# Side-chain replacements in a minibinder against MalR

The target was MalR, a putative regulatory protein from Bacteroidota, and the sequence used may represent a single domain of it.

Target sequence: MNPRKENSTNHINELYWKDRCGIAFTLATIGGRWKINILSYLLNEGKLRYSELRKRLVGISERMLIAKLKELEHDKLINRIVYQQVPPKVEYELTELGRSLEEILNLMDRWGEDNLPESML

The starting binder was a helical miniprotein of 72 residues: GASPETQYRYWAYRLLSAALENAIFIAELQYARAGDGEEGRRRKRELQDLIDDLTERAYEAEDIIEELMDLQ

The site on MalR was largely helical. One part ran from the nonpolar Phe25, Leu27 and Ala28 through Gly31 and Gly32 to Arg33, Trp34 and Lys35. Another, from Ser61 to Asp75, was rich in charged side chains. The binder's first helix reached both parts, while its second lay along the charged one. All structures and effects on binding described here came from a model that predicts complexes and assesses their interfaces; none was measured.

Each mutant was compared with its parent sequence, the best design available at that point.

## Ile26→Val

Replacing Ile26 with valine in the binder's first helix left the design about as likely to bind, by the model. The isoleucine had only grazed the target's Met120, and valine, one carbon smaller, made no persistent contact. That marginal touch apparently contributed little, and the parent sequence kept Ile26.

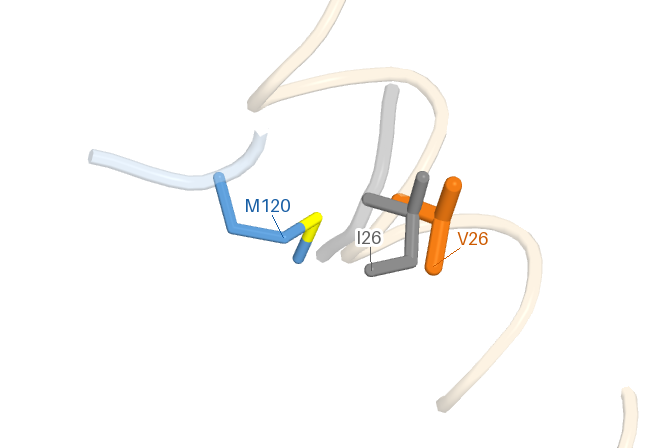
Ile26→Val beside the target's Met120, with the old side chain in gray, the new one in orange and the target in blue. Here and below, any dashes link polar atoms that lie close in one sampled model; the text follows the consensus of the predictions, so the two can differ.

## Glu21→Asp and Ile65→Phe

The mutant combining Glu21→Asp in the first helix with Ile65→Phe in the second was predicted to be less likely to bind. Glu21 had rested against the target's Gly32 and Trp34, hydrogen-bonded to the backbone of its Arg33 and Trp34, and formed a salt bridge with its Lys68. Ile65 had lain against the target's Glu71. The model could not place the mutant reliably, and this comparison alone did not separate the shorter acid from the bulkier ring.

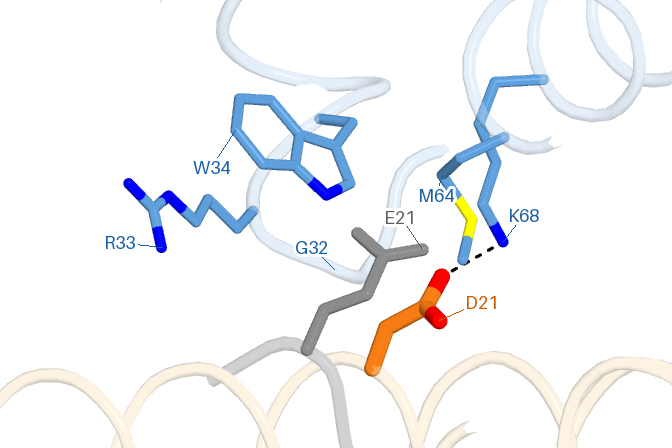
Glu21→Asp with the target's Gly32, Arg33, Trp34, Met64 and Lys68.

## Glu21→Gln

Glu21→Gln alone lowered the modelled likelihood of binding. Glutamine has nearly the shape of glutamate and can still accept hydrogen bonds, but it has no charge to pair with the target's Lys68. Loss of that salt bridge was a plausible cause, although no dependable structure emerged to confirm it.

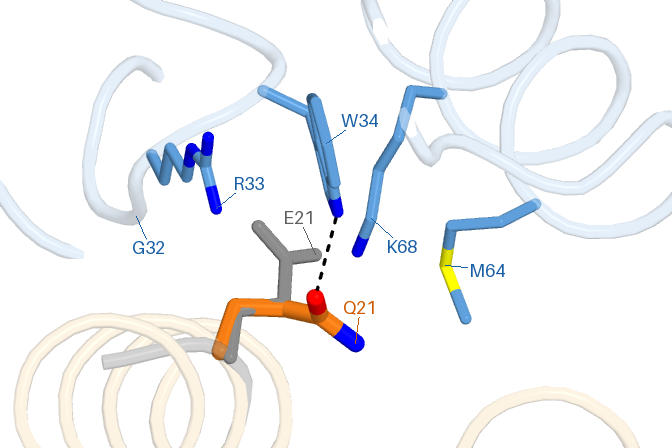
Glu21→Gln among target residues including Arg33, Trp34 and Lys68.

## Leu15→Phe and Tyr59→Glu

With Leu15→Phe and Tyr59→Glu, the model judged binding less likely. Leu15, in the first helix, had made nonpolar contact with the target's Leu27 and Ala28. Tyr59, in the second, had covered the target's Arg63 and Met64 and hydrogen-bonded to its Ser61. A rigid phenyl ring may have fitted poorly, or glutamate may have been a poor substitute for tyrosine's broad face; the mutant's uncertain placement left both possibilities open.

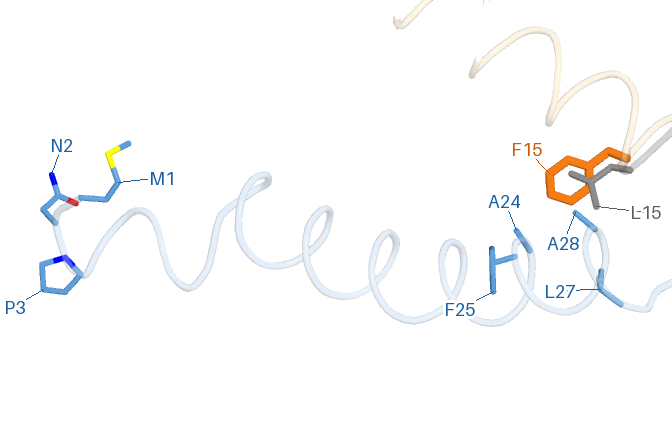
Leu15→Phe with target residues including Ala24, Phe25, Leu27 and Ala28.

## Ser17→Asp

The first-helix replacement Ser17→Asp made the design less likely to bind, according to the model. Serine had hydrogen-bonded to the target's Lys68. An aspartate might in principle pair with that lysine, but no well-defined complex was obtained. The binder's Glu21 and Glu62 already engaged Lys68, and the target's Glu71 was nearby, so another acid may have concentrated too much negative charge.

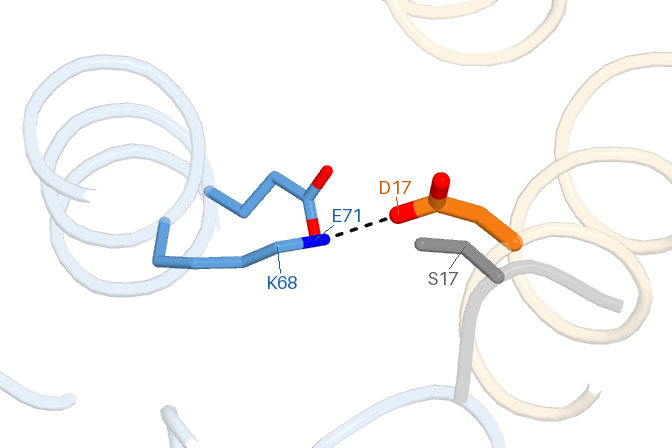
Ser17→Asp near the target's Lys68 and Glu71.

## Met69→Ile

Predicted binding became less likely after Met69→Ile, near the end of the second helix. Methionine had stretched across the target's Glu71 and His74. Isoleucine is also hydrophobic, but it is shorter and branches close to the backbone, so it may have lacked the necessary reach. Its own contacts could not be established.

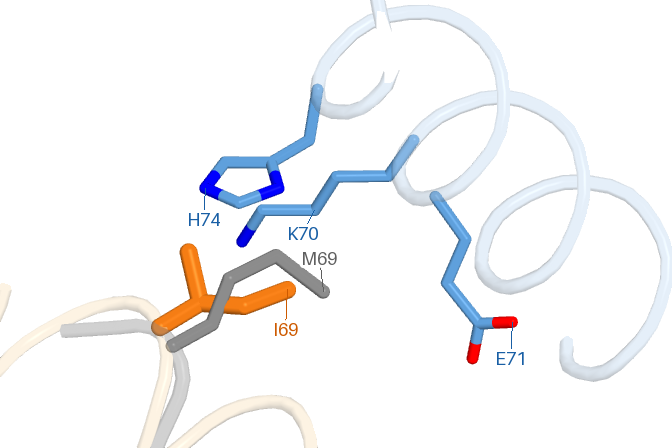
Met69→Ile beside the target's Lys70, Glu71 and His74.

## Phe25→Ile

The Phe25→Ile mutant was less likely to bind, by the model. Phe25, in the first helix, had leaned on the target's Arg33. An aromatic ring offers arginine a flat surface and the possibility of a cation–π interaction, neither of which isoleucine supplies. This explanation remained an inference, because the mutant had no reliable position on the target.

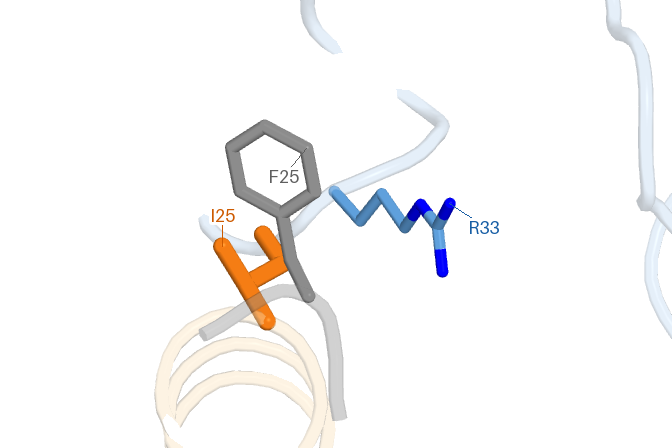
Phe25→Ile next to the target's Arg33.

## Glu21→Met

Glu21→Met reduced the computed likelihood of binding. Methionine might preserve some contact with the target's Gly32 and Trp34, but it is a weak hydrogen-bond acceptor and cannot form a salt bridge with Lys68. The complex was poorly defined, and, as with glutamine, the result suggested that a similar length could not make up for the missing charge.

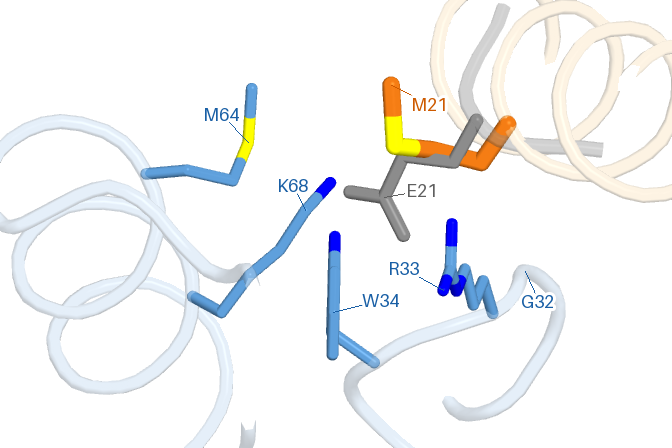
Glu21→Met with the target's Gly32, Arg33, Trp34, Met64 and Lys68.

## Glu21→Asn and Glu66→Leu

Together, Glu21→Asn and Glu66→Leu gave a mutant that the model found less likely to bind. Each replacement removed an acid from a salt bridge: Glu21 had paired with the target's Lys68, and Glu66, in the second helix, with its Lys70. Either loss could have mattered, and the predicted arrangement was too uncertain to interpret.

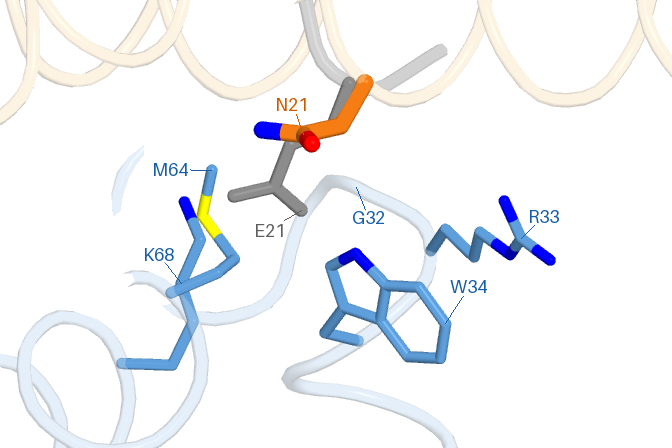
Glu21→Asn near target residues including Gly32, Trp34 and Lys68.

## Ala18→Val and Ile65→Glu

The model rated binding less likely for Ala18→Val combined with Ile65→Glu. Ala18, in the first helix, had sat against the target's Gly31, where a side chain branched near the backbone might be awkward. At binder position 65, an acid replaced a nonpolar neighbour of the target's Glu71, inviting repulsion. Neither effect was isolated, and no trustworthy complex resulted. The starting design remained the parent sequence.

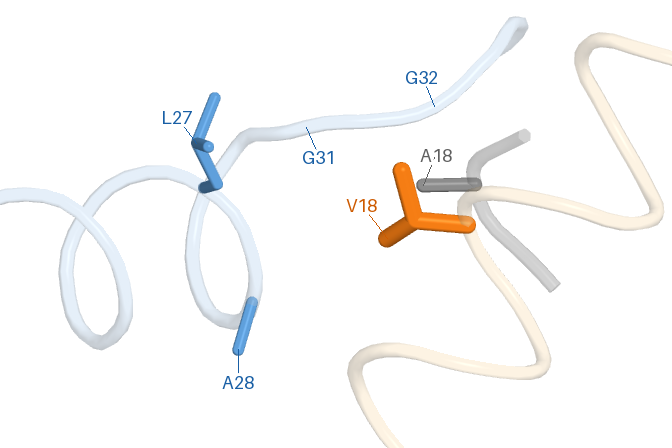
Ala18→Val with the target's Leu27, Ala28, Gly31 and Gly32.

## Glu21→Asp

On its own, Glu21→Asp made the design more likely to bind, by the model. Aspartate kept the contacts with the target's Gly32 and Trp34 and the salt bridge to its Lys68, while giving up the backbone hydrogen bonds. The binder's Asn22 also settled against Gly32.

Set beside the neutral replacements, this suggested that charge mattered more at position 21 than those hydrogen bonds. It also implicated Ile65→Phe in the earlier double mutant, which differed from this one only at that position. Asp21 was carried forward.

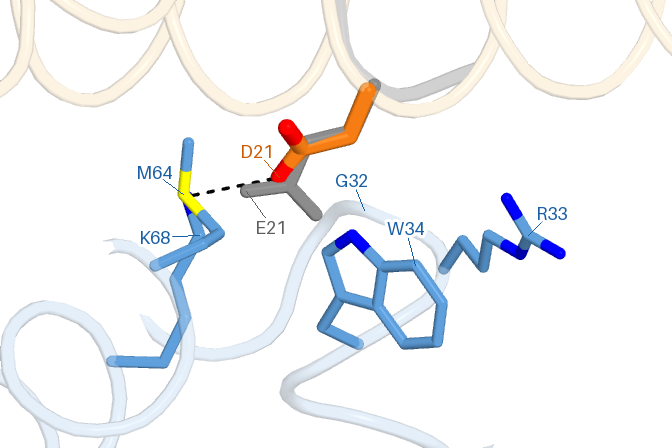
Glu21→Asp beside the target's Gly32, Arg33, Trp34, Met64 and Lys68.

## Glu28→Tyr

Relative to the new parent sequence, the Glu28→Tyr mutant was predicted to be less likely to bind. Glu28, in the first helix, had formed a salt bridge with the target's Arg33. The model gave no firm placement for the mutant, but a second aromatic ring alongside the binder's Phe25 appeared to be no substitute for a counter-charge.

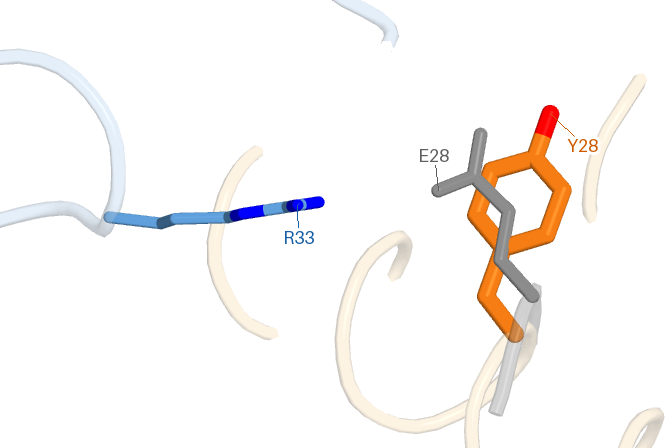
Glu28→Tyr near the target's Arg33.

## Arg14→Trp and Glu66→Arg

Arg14→Trp with Glu66→Arg left the design far less likely to bind, in the model's estimate. Arg14, in the first helix, had hydrogen-bonded to the backbone of the target's Ala28 and paired with its Glu71 and Asp75, although it also lay near the positive Lys35. Tryptophan could not retain those salt bridges, and Arg66 put a positive charge where an acid had met the target's Lys70. Either or both may have contributed; the new contacts were unresolved.

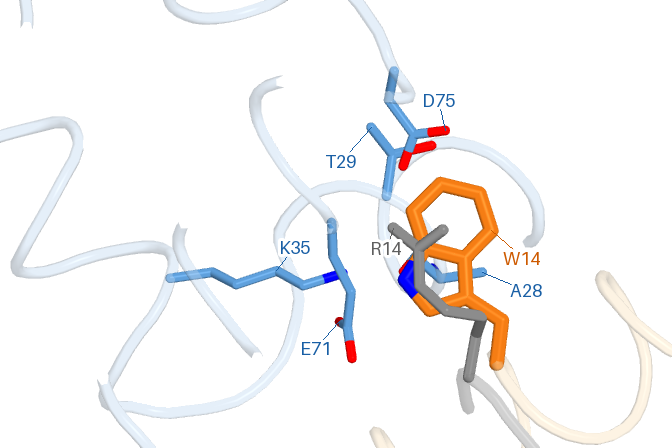
Arg14→Trp with the target's Ala28, Thr29, Lys35, Glu71 and Asp75.

## Arg14→His and Asn22→Leu

For Arg14→His together with Asn22→Leu, the computed likelihood of binding fell. Histidine put a mostly neutral ring in place of arginine's flexible, charged chain. Asn22, two turns along the first helix, had touched the target's Gly32 and hydrogen-bonded to the backbone of its Arg33, a bond that a leucine side chain cannot make. The mutant could not be positioned with certainty, and neither replacement could be singled out.

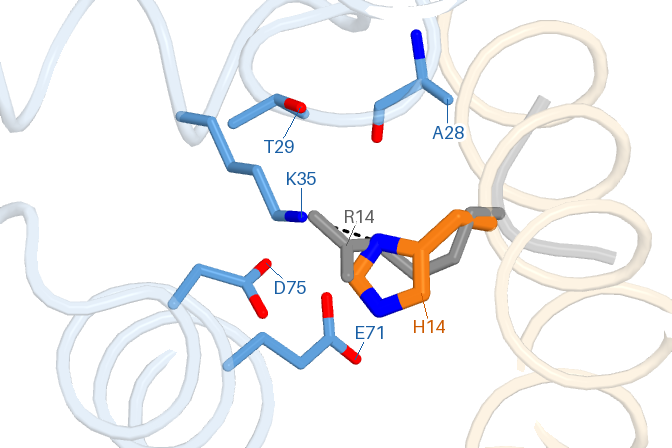
Arg14→His among target residues including Ala28, Lys35, Glu71 and Asp75.

## Arg14→Asn

The Arg14→Asn mutant was far more likely to bind, by the model. Asparagine stayed against the target's Ala28 and hydrogen-bonded to its Lys35, while the binder's Tyr10 gained a hydrogen bond and close contact with the target's Asp75.

Arginine's salt bridges and backbone hydrogen bond were lost. Their value was probably outweighed by turning a repulsion from Lys35 into a hydrogen bond and by letting Tyr10 reach Asp75. Asn14 joined Asp21 in the parent sequence.

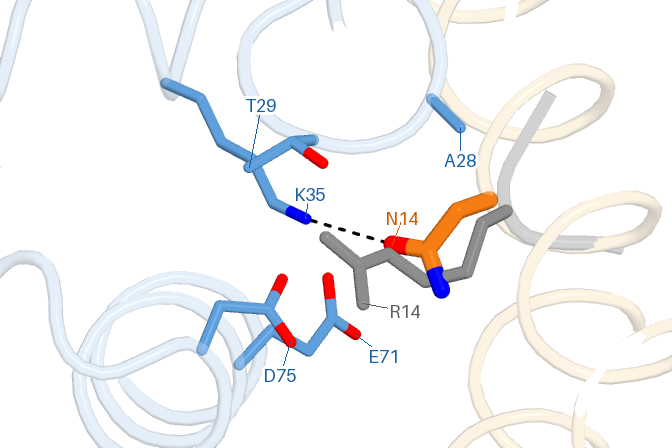
Arg14→Asn beside the target's Ala28, Thr29, Lys35, Glu71 and Asp75.

## Ile65→Ala

After Ile65→Ala, binding was predicted to be far less likely. Alanine scarcely reached the target's Glu71, and the hydrogen bond from the binder's Asn14 to the target's Lys35 disappeared. Glutamate has a hydrocarbon stem against which a nonpolar side chain can rest, and isoleucine may have used it to steady the wider interface. Ile65 was retained.

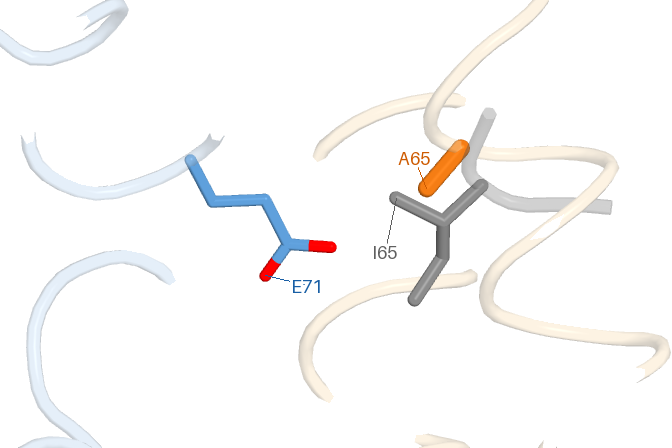
Ile65→Ala next to the target's Glu71.

## Ala58→Met

Ala58→Met, in the second helix, made binding less likely in the model. Methionine made full contact with the target's Met64, which alanine had only brushed. However, the binder's Ser17 and Asp21 both lost hold of the target's Lys68. Asp21 also left the target's Trp34, instead forming a salt bridge and a backbone hydrogen bond with its Arg33. The new contacts apparently did not repay the disruption around Lys68, and Ala58 stayed.

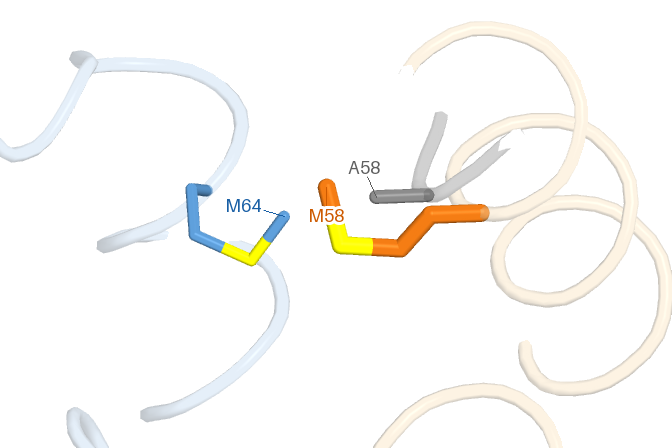
Ala58→Met beside the target's Met64.

## Ala18→Asn and Glu62→Ser

The combination of Ala18→Asn and Glu62→Ser was more likely to bind, according to the model. Asn18 lay against the target's Gly31 and Gly32 and hydrogen-bonded to the backbone of its Leu27 and Ala28, which alanine's methyl group could not do. The binder's Asn22 gained a bond to the Gly31 backbone, and the binder's Arg33 regained one, seen in the starting design, to the backbone of the target's Ser119.

In the second helix, Glu62 had contacted the target's Met64 and Ala67 and paired with its Lys68, but had also sat near the like-charged Glu71. Serine only skimmed Ala67 and Glu71. The benefit could have come from the added hydrogen bonds, relief of that repulsion, or both. Both replacements entered the parent sequence.

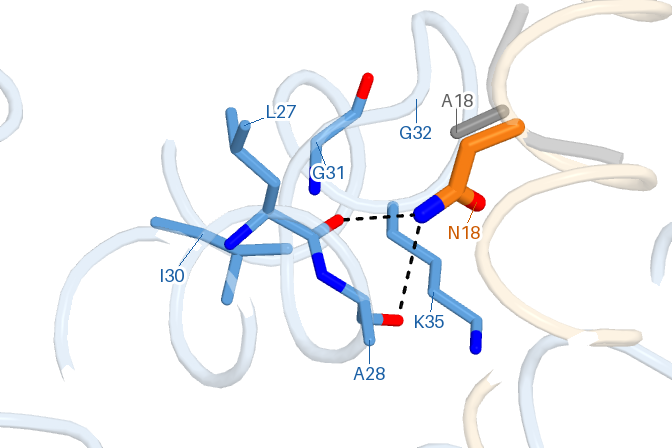
Ala18→Asn with target residues including Leu27, Ala28, Gly31 and Gly32.

## Ala58→Glu and Ile65→Ala

Pairing Ala58→Glu with Ile65→Ala produced a mutant far less likely to bind, by the model. Glu58 formed a salt bridge with the target's Lys68, and the binder's Ser62 hydrogen-bonded to the target's Glu71, which Ala65 hardly met. Meanwhile, the binder's Tyr10 and Asn14 lost their hydrogen bonds to the target's His74 and Lys35, respectively. The resemblance to the single Ile65→Ala mutant suggested that the new polar contacts could not compensate for the missing isoleucine. Neither replacement was kept.

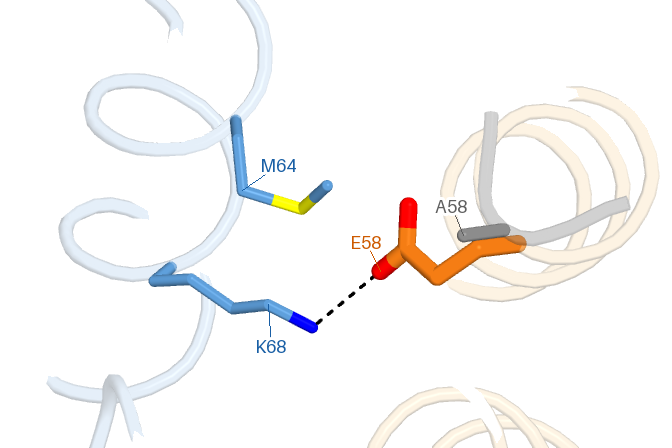
Ala58→Glu near the target's Met64 and Lys68.

## The resulting design

The best design carried Arg14→Asn, Ala18→Asn, Glu21→Asp and Glu62→Ser. The model was confident of its interface and rated it far more likely to bind than the starting design.

Final sequence: GASPETQYRYWAYNLLSNALDNAIFIAELQYARAGDGEEGRRRKRELQDLIDDLTERAYEASDIIEELMDLQ

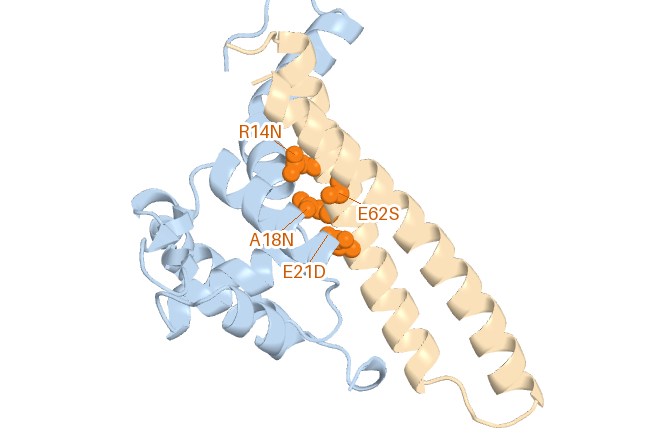
The whole final complex, with MalR in pale blue, the binder in pale orange and the side chains that differ from the start as orange spheres.

## What the predictions favored against MalR

Along the binder's first helix, the predictions favored compact polar side chains at the centre of the interface. Asn14 suited the target's Lys35, and Asp21 supplied a negative charge for its Lys68. Asn18 and Asn22 bonded to the target's backbone around its glycine pair, although neither position was varied alone. The target's Arg33 was best served by an aromatic ring at binder position 25 and an acid at 28, and serine was preferred to aspartate at 17.

Along the second helix, the model favored substantial aliphatic side chains, Ile65 and Met69, against the target's Glu71 region. The best design also retained Leu15, Tyr59 and Glu66 and adopted Ser62, with support only from paired replacements.

The predictions argued against arginine at binder position 14, a neutral residue at 21, alanine or phenylalanine at 65, and methionine at 58. Overall, they favored a binder that kept its hold on the target's Lys68 and Glu71 while meeting Lys35 with a neutral hydrogen-bond partner.